Biochemist: The target is a bacterial DUF4188 domain-containing protein: MVIPMPPIDPRRMSARIEGDFVVFLIGLRINAWHKPQKWFPALMAMPRMLQELAARPVEETGFLGHNGLNRHCIVQYWRSFDHLESYARAPDRSHFPAWTAFNARMKDSRGDVGIWHETYLVRAGDFEAIYSGMPPYGLGRVAERVPATGSRNAARGRLRTTAPTRD

The starting binder is a nanobody, numbered sequentially along its chain: EVQLVESGGGLVQPGGSLRLSCAASGRDFDNLNMGWFRQAPGKGRELVASIRAILGGAYYPDSVEGRFTISRDNAKRMVYLQMNSLRAEDTAVYYCAAWPPYKTSSEAKYWGQGTQVTVSS

Predicted structure:
């Protein structure tokens, strides 16, 4: 399926997402380029793993979305750490065969393919985002997009915009 | 601020097919999960298909899997439900619905007016 590039919004736009969420950064470093049998399957598994997650509803996985396929750093958005941990620790083999295969390959890599990840727990309102002349991007792919007007004109005003007691 | 209008309902015989359409207005269509729900007389509204924003993954409950196909065309701001091998129990009012990417189908925010599908001999 081919997804056409969405049109840009020329306005300054911000992002609104209710509740806590998780930002998960993960990437690969190819350390042994001369061993394609080690790195090529791992590299090809990354888009398949994201495809597996995208094929399930949010209520099942807690996976909200990702920022694109950059092997050095894929940014993922999750509803909670428990959802992310459940996916990472005990994937259902019938639903997530690419994750299962990827995990097995990483155990056998011996440093020929490096992997890294960082996890950030974001409390409701403890973020700000701004987009000018952009299609949906980053957090804006998984949040409601709202005009950055009034109190949302500046970064400090955008912090805590989802909190009921602060506007 | 998103409006949804369904079309394509009607009367069909068992085993027949229908294609429902949902036209959406608003700038955030690409960034909304979309779905089709149905409500038979005397029953609650139930999800029959959903398709995720951006990533495009589709989900179906067991009752319609293999028979129904949801698709979306972001350029035309359209959502479709192809219904094949229709049965009497598929008779219902079908609704197009949308919700933010981080929410679930039970939190659907925008609804169409519904289109009647009747499967009868």
């Amino acid at each position: 399926m081919v997804i056409p590039m969405p049109p840009i919004d020329p306005r300054r736009m911000s992002a609104r997402i209710e509740g806590d969420f998780v930002v998960f950064l993960i990437g690969l470093r190819i350390n042994a380029w001369h061993k394609p049998q080690k790195w090529f399957p791992a590299l090809m598994a990354m888009p398949r793993m994201l495809q597996e997650l995208a094929a399930r509803p949010v209520e099942e996985t807690g996976f909200l979305g990702h920022n694109g396929l950059n092997r050095h750093c894929i940014v993922q958005y999750w509803r909670s750490f428990d959802h992310l941990e459940s996916y990472a620790r005990a994937p259902d083999r019938s639903h997530f065969p690419a994750w299962t295969a990827f995990n097995a390959r990483m155990k056998d890599s011996r440093g020929d393919v490096g992997i890294w990840h960082e996890t950030y727990l974001v409390r409701a309102g403890d973020f700000e985002a701004i987009y000018s002349g952009m299609p949906p991007y980053g957090l804006g792919r998984v949040a409601e997009r709202v005009p950055a007007t009034g109190s949302r004109n500046a970064a400090r005003g955008r912090l805590r915009t989802t909190a009921p007691t602060r506007d | 601020e998103v409006q949804l209008v369904e079309s394509g309902g009607g009367l069909v015989q068992p085993g027949g097919s229908l294609r429902l359409s949902c036209a959406a207005s608003g700038r955030d269509f690409d960034n909304l999960n979309m779905g089709w729900f149905r409500q038979a007389p005397g029953k609650g509204r139930e999800l029959v298909a959903s398709i995720r924003a951006i990533l495009g993954g589709a989900y179906y409950p067991d009752s319609v899997e293999g028979r129904f196909t949801i698709s979306r065309d972001n350029a035309k701001r359209m959502v479709y439900l192809q219904m094949n091998s229709l049965r009497a129990e598929d008779t219902a009012v079908y609704y197009c619905a949308a919700w933010p990417p981080y929410k679930t189908s039970s939190e659907a925010k925008y609804w169409g007016q519904g289109t009647q599908v009747t499967v009868s001999s």

Where do they meet?

Structural biologist: Binder CDR2 lies against the target's helical stretch around A54 and the strand from L64 to H66. CDR3 reaches target I17, E18, E59 and V142 to E144, while CDR1 approaches target R145. Structures and binding changes alike come from a computational model, not from measurements. Each trial is compared with the baseline, the best design so far.

Biochemist: Is D28→N/I54→T/P101→T bad news for binding?

Structural biologist: Yes, the prediction is bad news. Binder D28 in CDR1 trades its salt bridge with target R145 for hydrogen bonds to E144 and the R145 backbone. Binder T54 still rests on target R141, and T101 adds a hydrogen bond to the target's V142 backbone. Binder R27 loses its salt bridge to target D9. The new polar contacts may not repay the lost charge pairs, but no substitution is isolated.

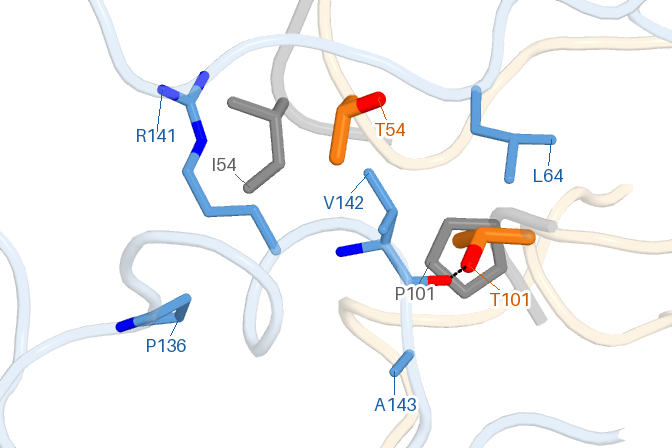
P101→T and I54→T near target R141 and V142, with old side chains gray, new ones orange and target residues blue. Dashes in these pictures mark polar contacts in a single prediction; a bond that most other predictions lack is treated as absent in the text.

Biochemist: Is R52→K/Y102→F/S105→V a poorer binder than the baseline?

Structural biologist: Yes, far poorer in the model, which cannot place it reliably. In the baseline, binder R52 hydrogen-bonds to the backbone of target R56, F63 and L64, Y102 nestles among target I17, E18, L64 and A143, and S105 hydrogen-bonds to target E59. Lysine lacks arginine's broad array of donors, and the other substitutions each remove a hydroxyl. Any of these could matter.

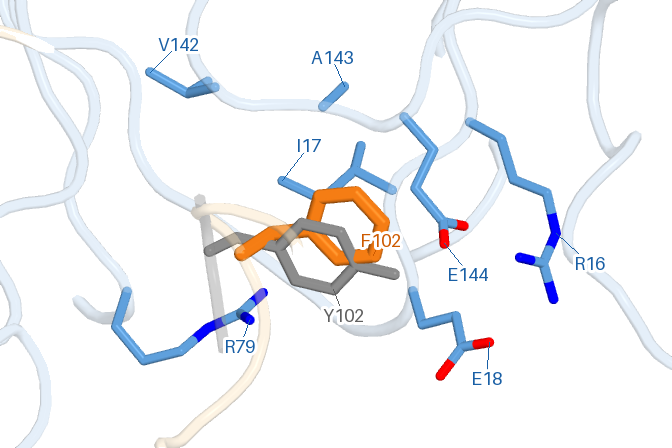
Y102→F near target I17, E18 and A143, with the variant laid onto the earlier design's pose.

Biochemist: How would A53→S change engagement with the target?

Structural biologist: It leaves predicted engagement about unchanged. Neither side chain at this CDR2 position keeps a steady contact, so the added hydroxyl apparently has nothing to offer. Alanine stays.

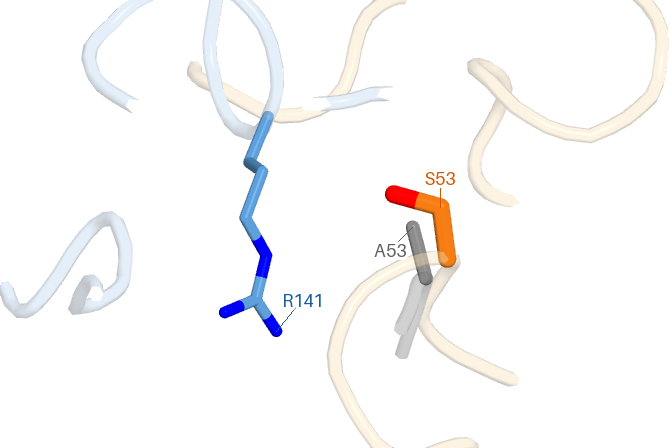
A53→S near target R141.

Biochemist: Would S105→T tighten or loosen the grip?

Structural biologist: Tighten it, by prediction. Threonine keeps this CDR3 position's backbone and side-chain hydrogen bonds to target E59, and also packs against that residue, presumably through its extra methyl. Binder Y102 gains hydrogen bonds to the backbone of target E18 and V142, and binder I54 reaches target P136, although binder R27 loses its bridge to target D9. T105 enters the baseline.

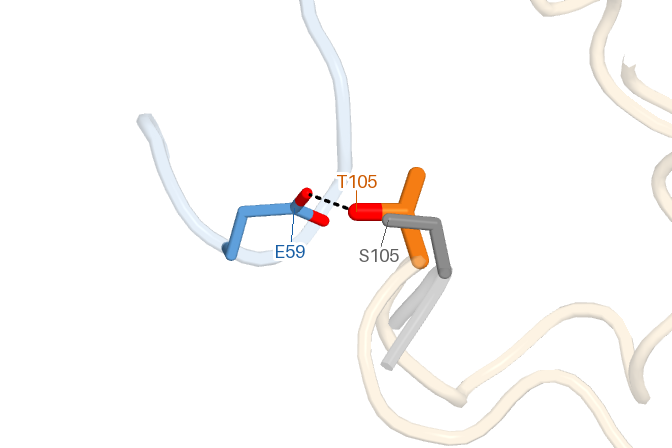
S105→T beside target E59.

Biochemist: Is P100→L bad news?

Structural biologist: No, it's predicted to be good news. Both residues lie against target E144, but leucine may cover the nonpolar stem of that glutamate better, and removing proline frees the CDR3 backbone. Elsewhere, binder N31 meets target P136 and binder Y59 engages target E60, while binder L55 leaves target A54. L100 is carried forward.

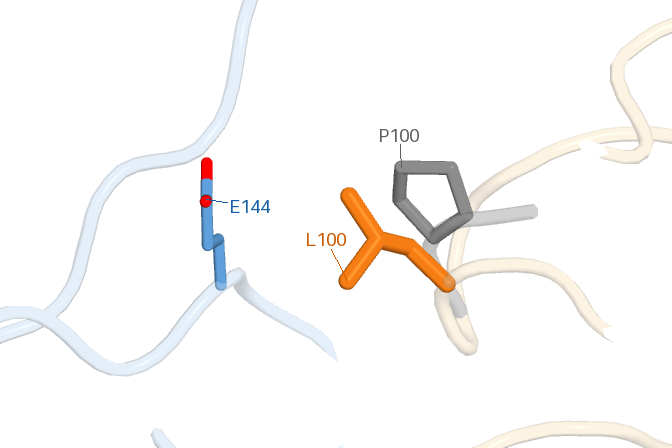
P100→L beside target E144.

Biochemist: Does S106→D make a poorer binder?

Structural biologist: No, an equivalent one in the prediction. This CDR3 position has no lasting target contact either way, so the new charge finds no partner. Binder T105 loses a contact with target P57 at no evident cost. The baseline stands.

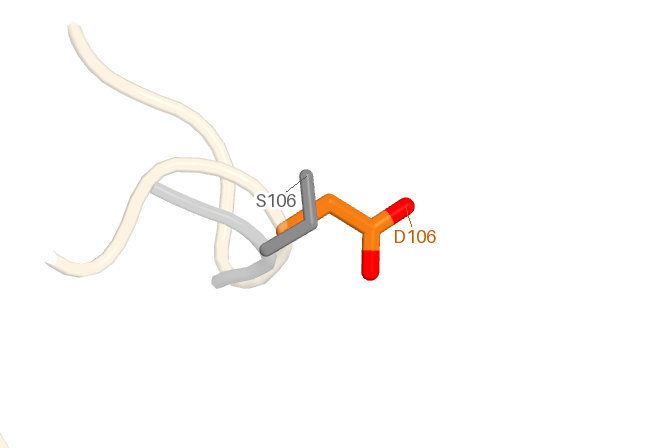
S106→D, with no target residue close enough to be drawn.

Biochemist: What would D30→S/G56→N/P101→A do to engagement?

Structural biologist: Strengthen it, according to the model. Binder position 30 exchanges packing against target P6 for a hydrogen bond to target R145. Binder G56 only grazed target A54, and N56 has no steady partner. Binder A101 keeps proline's contact with target V142 but not with R141. Around them, binder N31 shifts from target P136 and G140 toward R145, and binder R52 and I54 settle against target A54 and G65, respectively. The loops may simply seat better, though I can't credit any one substitution. All three join the baseline.

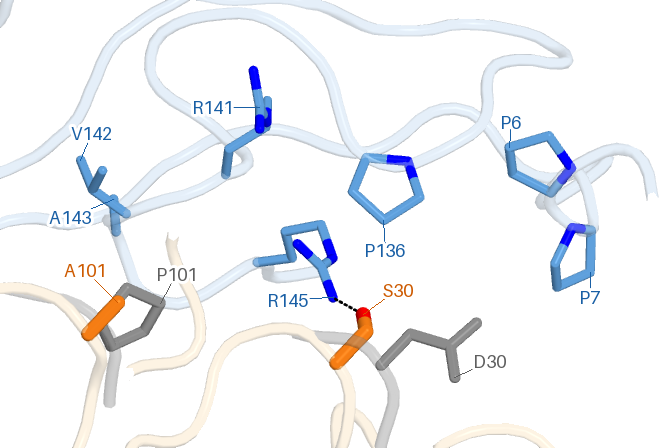
P101→A and D30→S near target P6, R141, V142 and R145.

Biochemist: Would A58→L/A101→S/Y102→F tighten or loosen the hold?

Structural biologist: Loosen it greatly, the model says. Binder L58 only brushes target A55, as alanine did. Binder S101 swaps packing on target V142 for a hydrogen bond to the R141 backbone. Binder F102 keeps the ring's nonpolar contacts but loses the hydrogen bonds to target E18 and V142, and CDR1 loses contacts with target A143 and R145. The missing tyrosine hydroxyl is a plausible cause, though not a separately tested one.

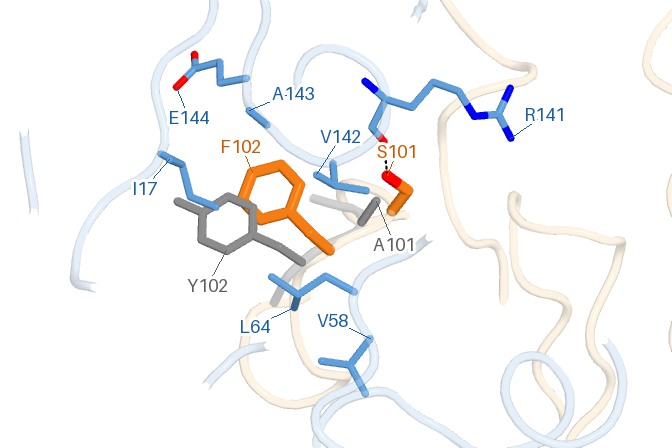
Y102→F and A101→S near target I17, L64, R141 and V142.

Biochemist: Is K103→Y bad news for the binder?

Structural biologist: Yes, the model calls it bad news. This CDR3 lysine forms a salt bridge with target E18, whereas tyrosine merely skims target E18, V58 and R79. CDR1 also moves from target A143 and R145 toward P136, G140 and R141. The bulky ring may disturb how the binder sits. Lysine stays.

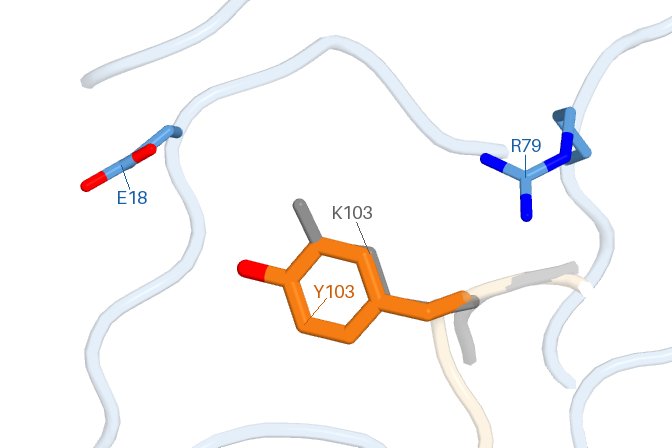
K103→Y near target E18 and R79.

Biochemist: Is S30→L/L55→A/T105→N a poorer binder than the baseline?

Structural biologist: Yes, it's predicted to be much poorer. Binder L55 in CDR2 covers a patch formed by target L50, Q51, A54 and H66, and alanine hardly reaches even A54. Binder N105 keeps the hydrogen bonds to target E59 but not the packing. Binder L30 gives up its hydrogen bond to target R145 and lies against P7 and P136. I suspect the uncovered patch, but the three effects can't be separated.

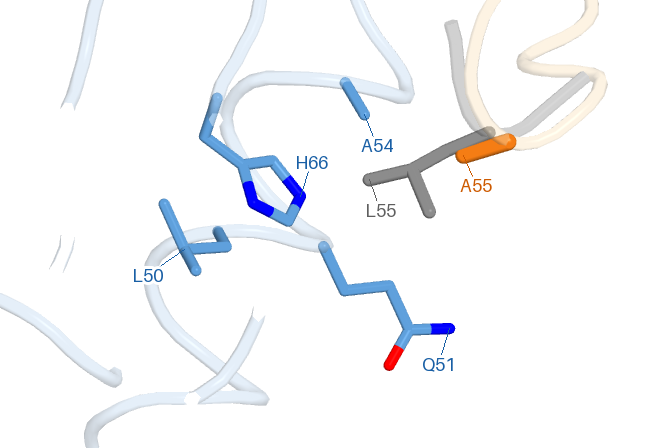
L55→A facing target L50, Q51, A54 and H66.

Biochemist: How would R27→Q/R52→Y/Y102→F affect engagement?

Structural biologist: It sharply weakens predicted engagement, and no dependable pose emerges. Glutamine would relieve the like-charge pairing of binder R27 with target R11. But tyrosine at binder position 52 is unlikely to reproduce arginine's hydrogen bonds to the target backbone, and F102 has no hydroxyl for target E18. Those losses may outweigh any relief.

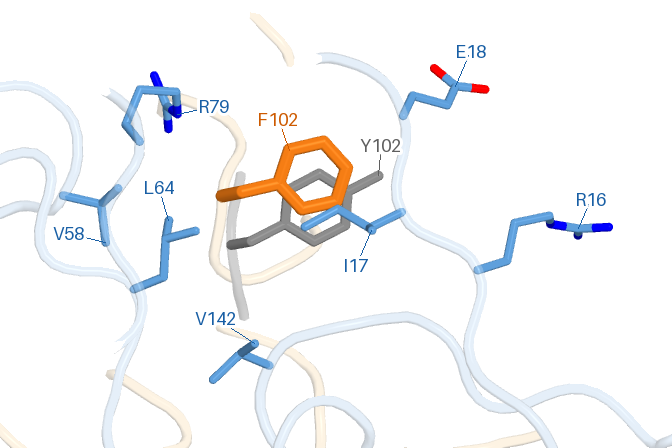
Y102→F near target I17, E18, L64 and V142.

Biochemist: Would K103→M tighten or loosen the grip?

Structural biologist: Neither, likely, going by the prediction. Methionine loses the salt bridge to target E18 and only grazes target V58. So the bridge seems dispensable, and tyrosine's penalty here more probably came from its bulk or rigidity than from the missing charge. The baseline keeps K103.

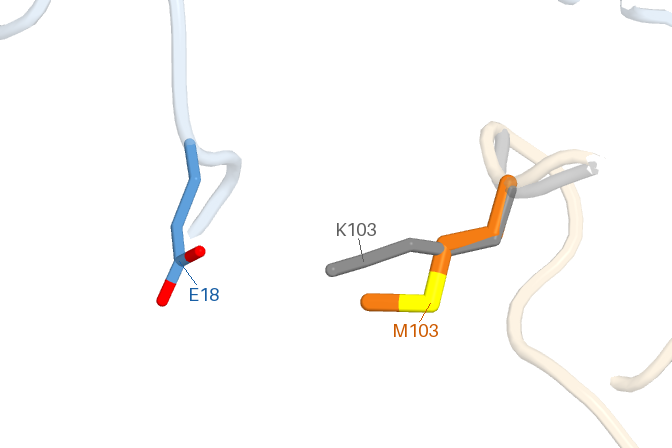
K103→M near target E18.

Biochemist: Is S30→D/T105→S/A108→P bad news?

Structural biologist: Yes, very bad news in the model, with no trustworthy placement. The first two restore starting residues, replacing the serine that hydrogen-bonds to target R145 and the threonine that packs against target E59. Binder A108 has no steady contact, but proline could distort CDR3. That is only a guess, since the baseline's contacts don't explain so large a drop.

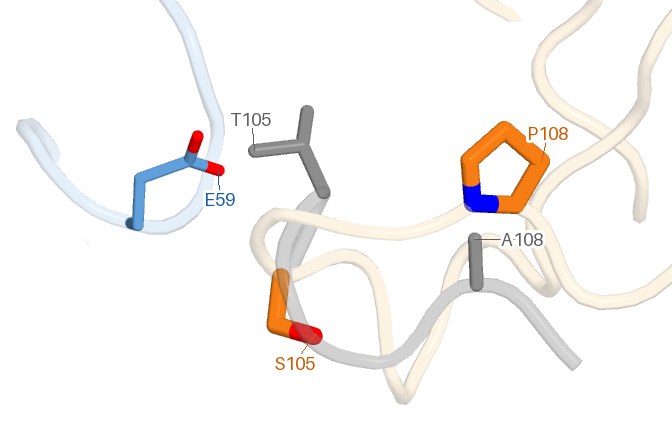
T105→S and A108→P, with target E59.

Biochemist: Does Y102→R give a poorer binder?

Structural biologist: Yes, a far poorer one by prediction. Arginine still lies against target I17, L64 and V142, but loses the A143 contact and the hydrogen bonds to the E18 and V142 backbone. Although its own backbone hydrogen-bonds to target R79, their positive charges come close together. CDR1 contacts with target R145 also go. This lone substitution suggests that the pocket suits a neutral aromatic ring much better than a cation.

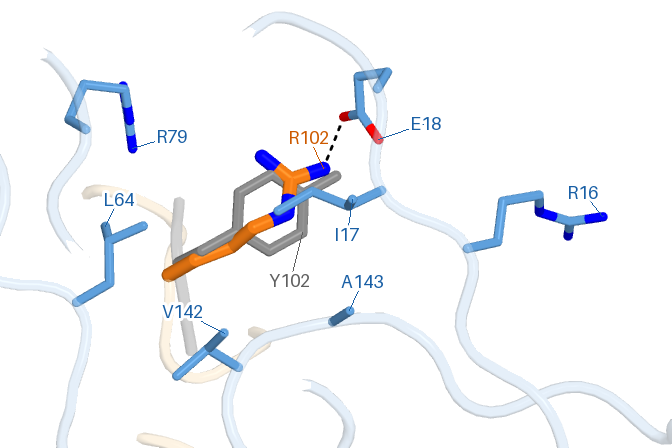
Y102→R near target I17, E18, L64 and R79.

Biochemist: How would L55→W/Y59→L/Y102→F change engagement?

Structural biologist: It weakens it greatly in the prediction, leaving the pose unresolved. Tryptophan may be too large for the patch around target L50 and H66 that binder L55 covers. Leucine removes the flat ring that binder Y59 lays against target R56 and P57. F102 again lacks the hydroxyl, so the CDR2 substitutions can't be judged on their own.

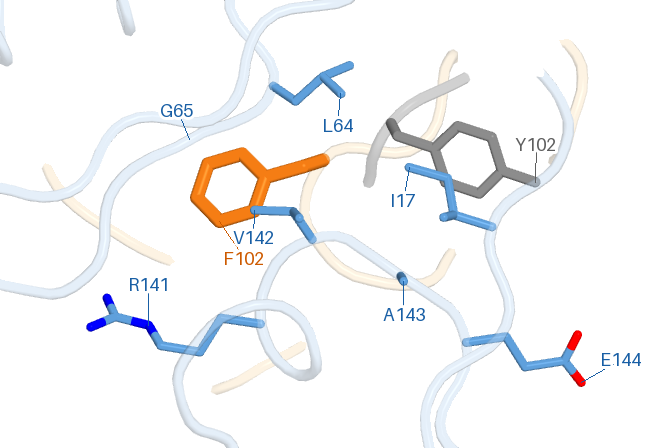
Y102→F near target I17, L64, V142 and A143.

Biochemist: Would S30→D alone tighten or loosen the hold?

Structural biologist: Neither, as modelled. Aspartate loses serine's hydrogen bond to target R145 and makes only glancing contact with it and with target P136. That bond therefore seems to count for little. The earlier gain probably owed more to G56→N or P101→A, and the drop with S30→D/T105→S/A108→P more to its CDR3 substitutions. Serine stays.

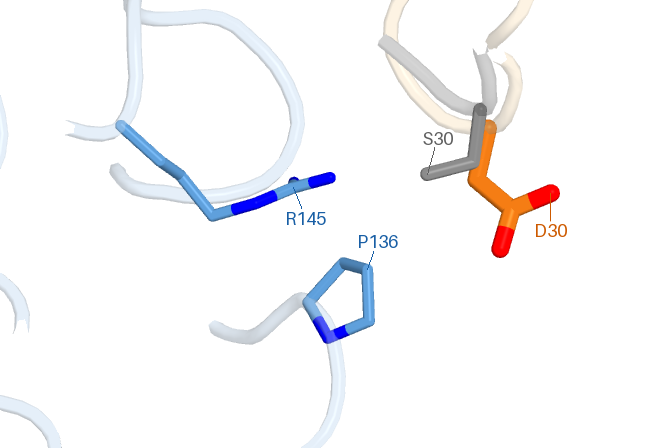
S30→D near target P136 and R145.

Biochemist: Is R52→Y/G57→S/Y102→F bad news for binding?

Structural biologist: Yes, the prediction is very bad news, and the model finds no convincing pose. Binder G57 makes only slight contact with target A54 and A55, though serine could restrict the CDR2 turn. The other substitutions remove the groups through which binder R52 and Y102 hydrogen-bond to the target backbone. Their shares of the loss remain unknown.

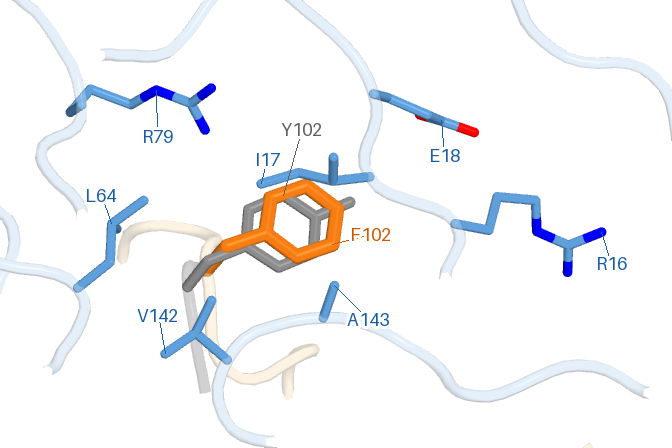
Y102→F near target I17, E18, L64 and R79.

Biochemist: Which design comes out best overall?

Structural biologist: The one carrying D30→S/G56→N/P100→L/P101→A/S105→T. It is predicted to bind far better than the start, with a confidently modelled interface: EVQLVESGGGLVQPGGSLRLSCAASGRDFSNLNMGWFRQAPGKGRELVASIRAILNGAYYPDSVEGRFTISRDNAKRMVYLQMNSLRAEDTAVYYCAAWLAYKTTSEAKYWGQGTQVTVSS

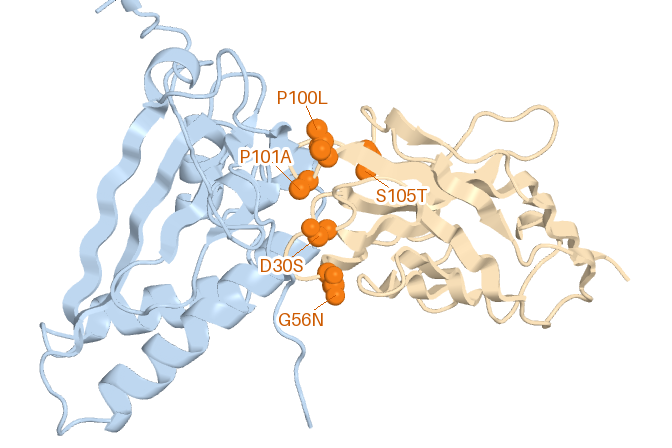
The whole final complex, with the target pale blue, the binder pale orange and the side chains that differ from the start as orange spheres.

Biochemist: What does this target want from a binder?

Structural biologist: The predictions favor tyrosine at binder position 102, with its ring among target I17, L64, V142 and A143 and a hydrogen bond to the E18 backbone. Arginine there fares badly, as does every variant containing phenylalanine, although that substitution never appears alone. They also favor threonine at binder 105, to both bond with and pack against target E59, and leucine at binder 100, against target E144.

With less certainty, because the evidence comes from combined substitutions, they favor binder R52 for hydrogen bonds to the target backbone, binder L55 for the patch around target L50 and H66, binder D28 opposite target R145, and a small nonpolar residue at binder 101. Binder positions 30, 53 and 106 tolerate the small polar alternatives tried, and 103 accepts a slender side chain, charged or not. The predictions argue against a bulky ring at 103, a positive charge near target R79, and combinations that strip the hydrogen-bonding groups from binder R52 and Y102.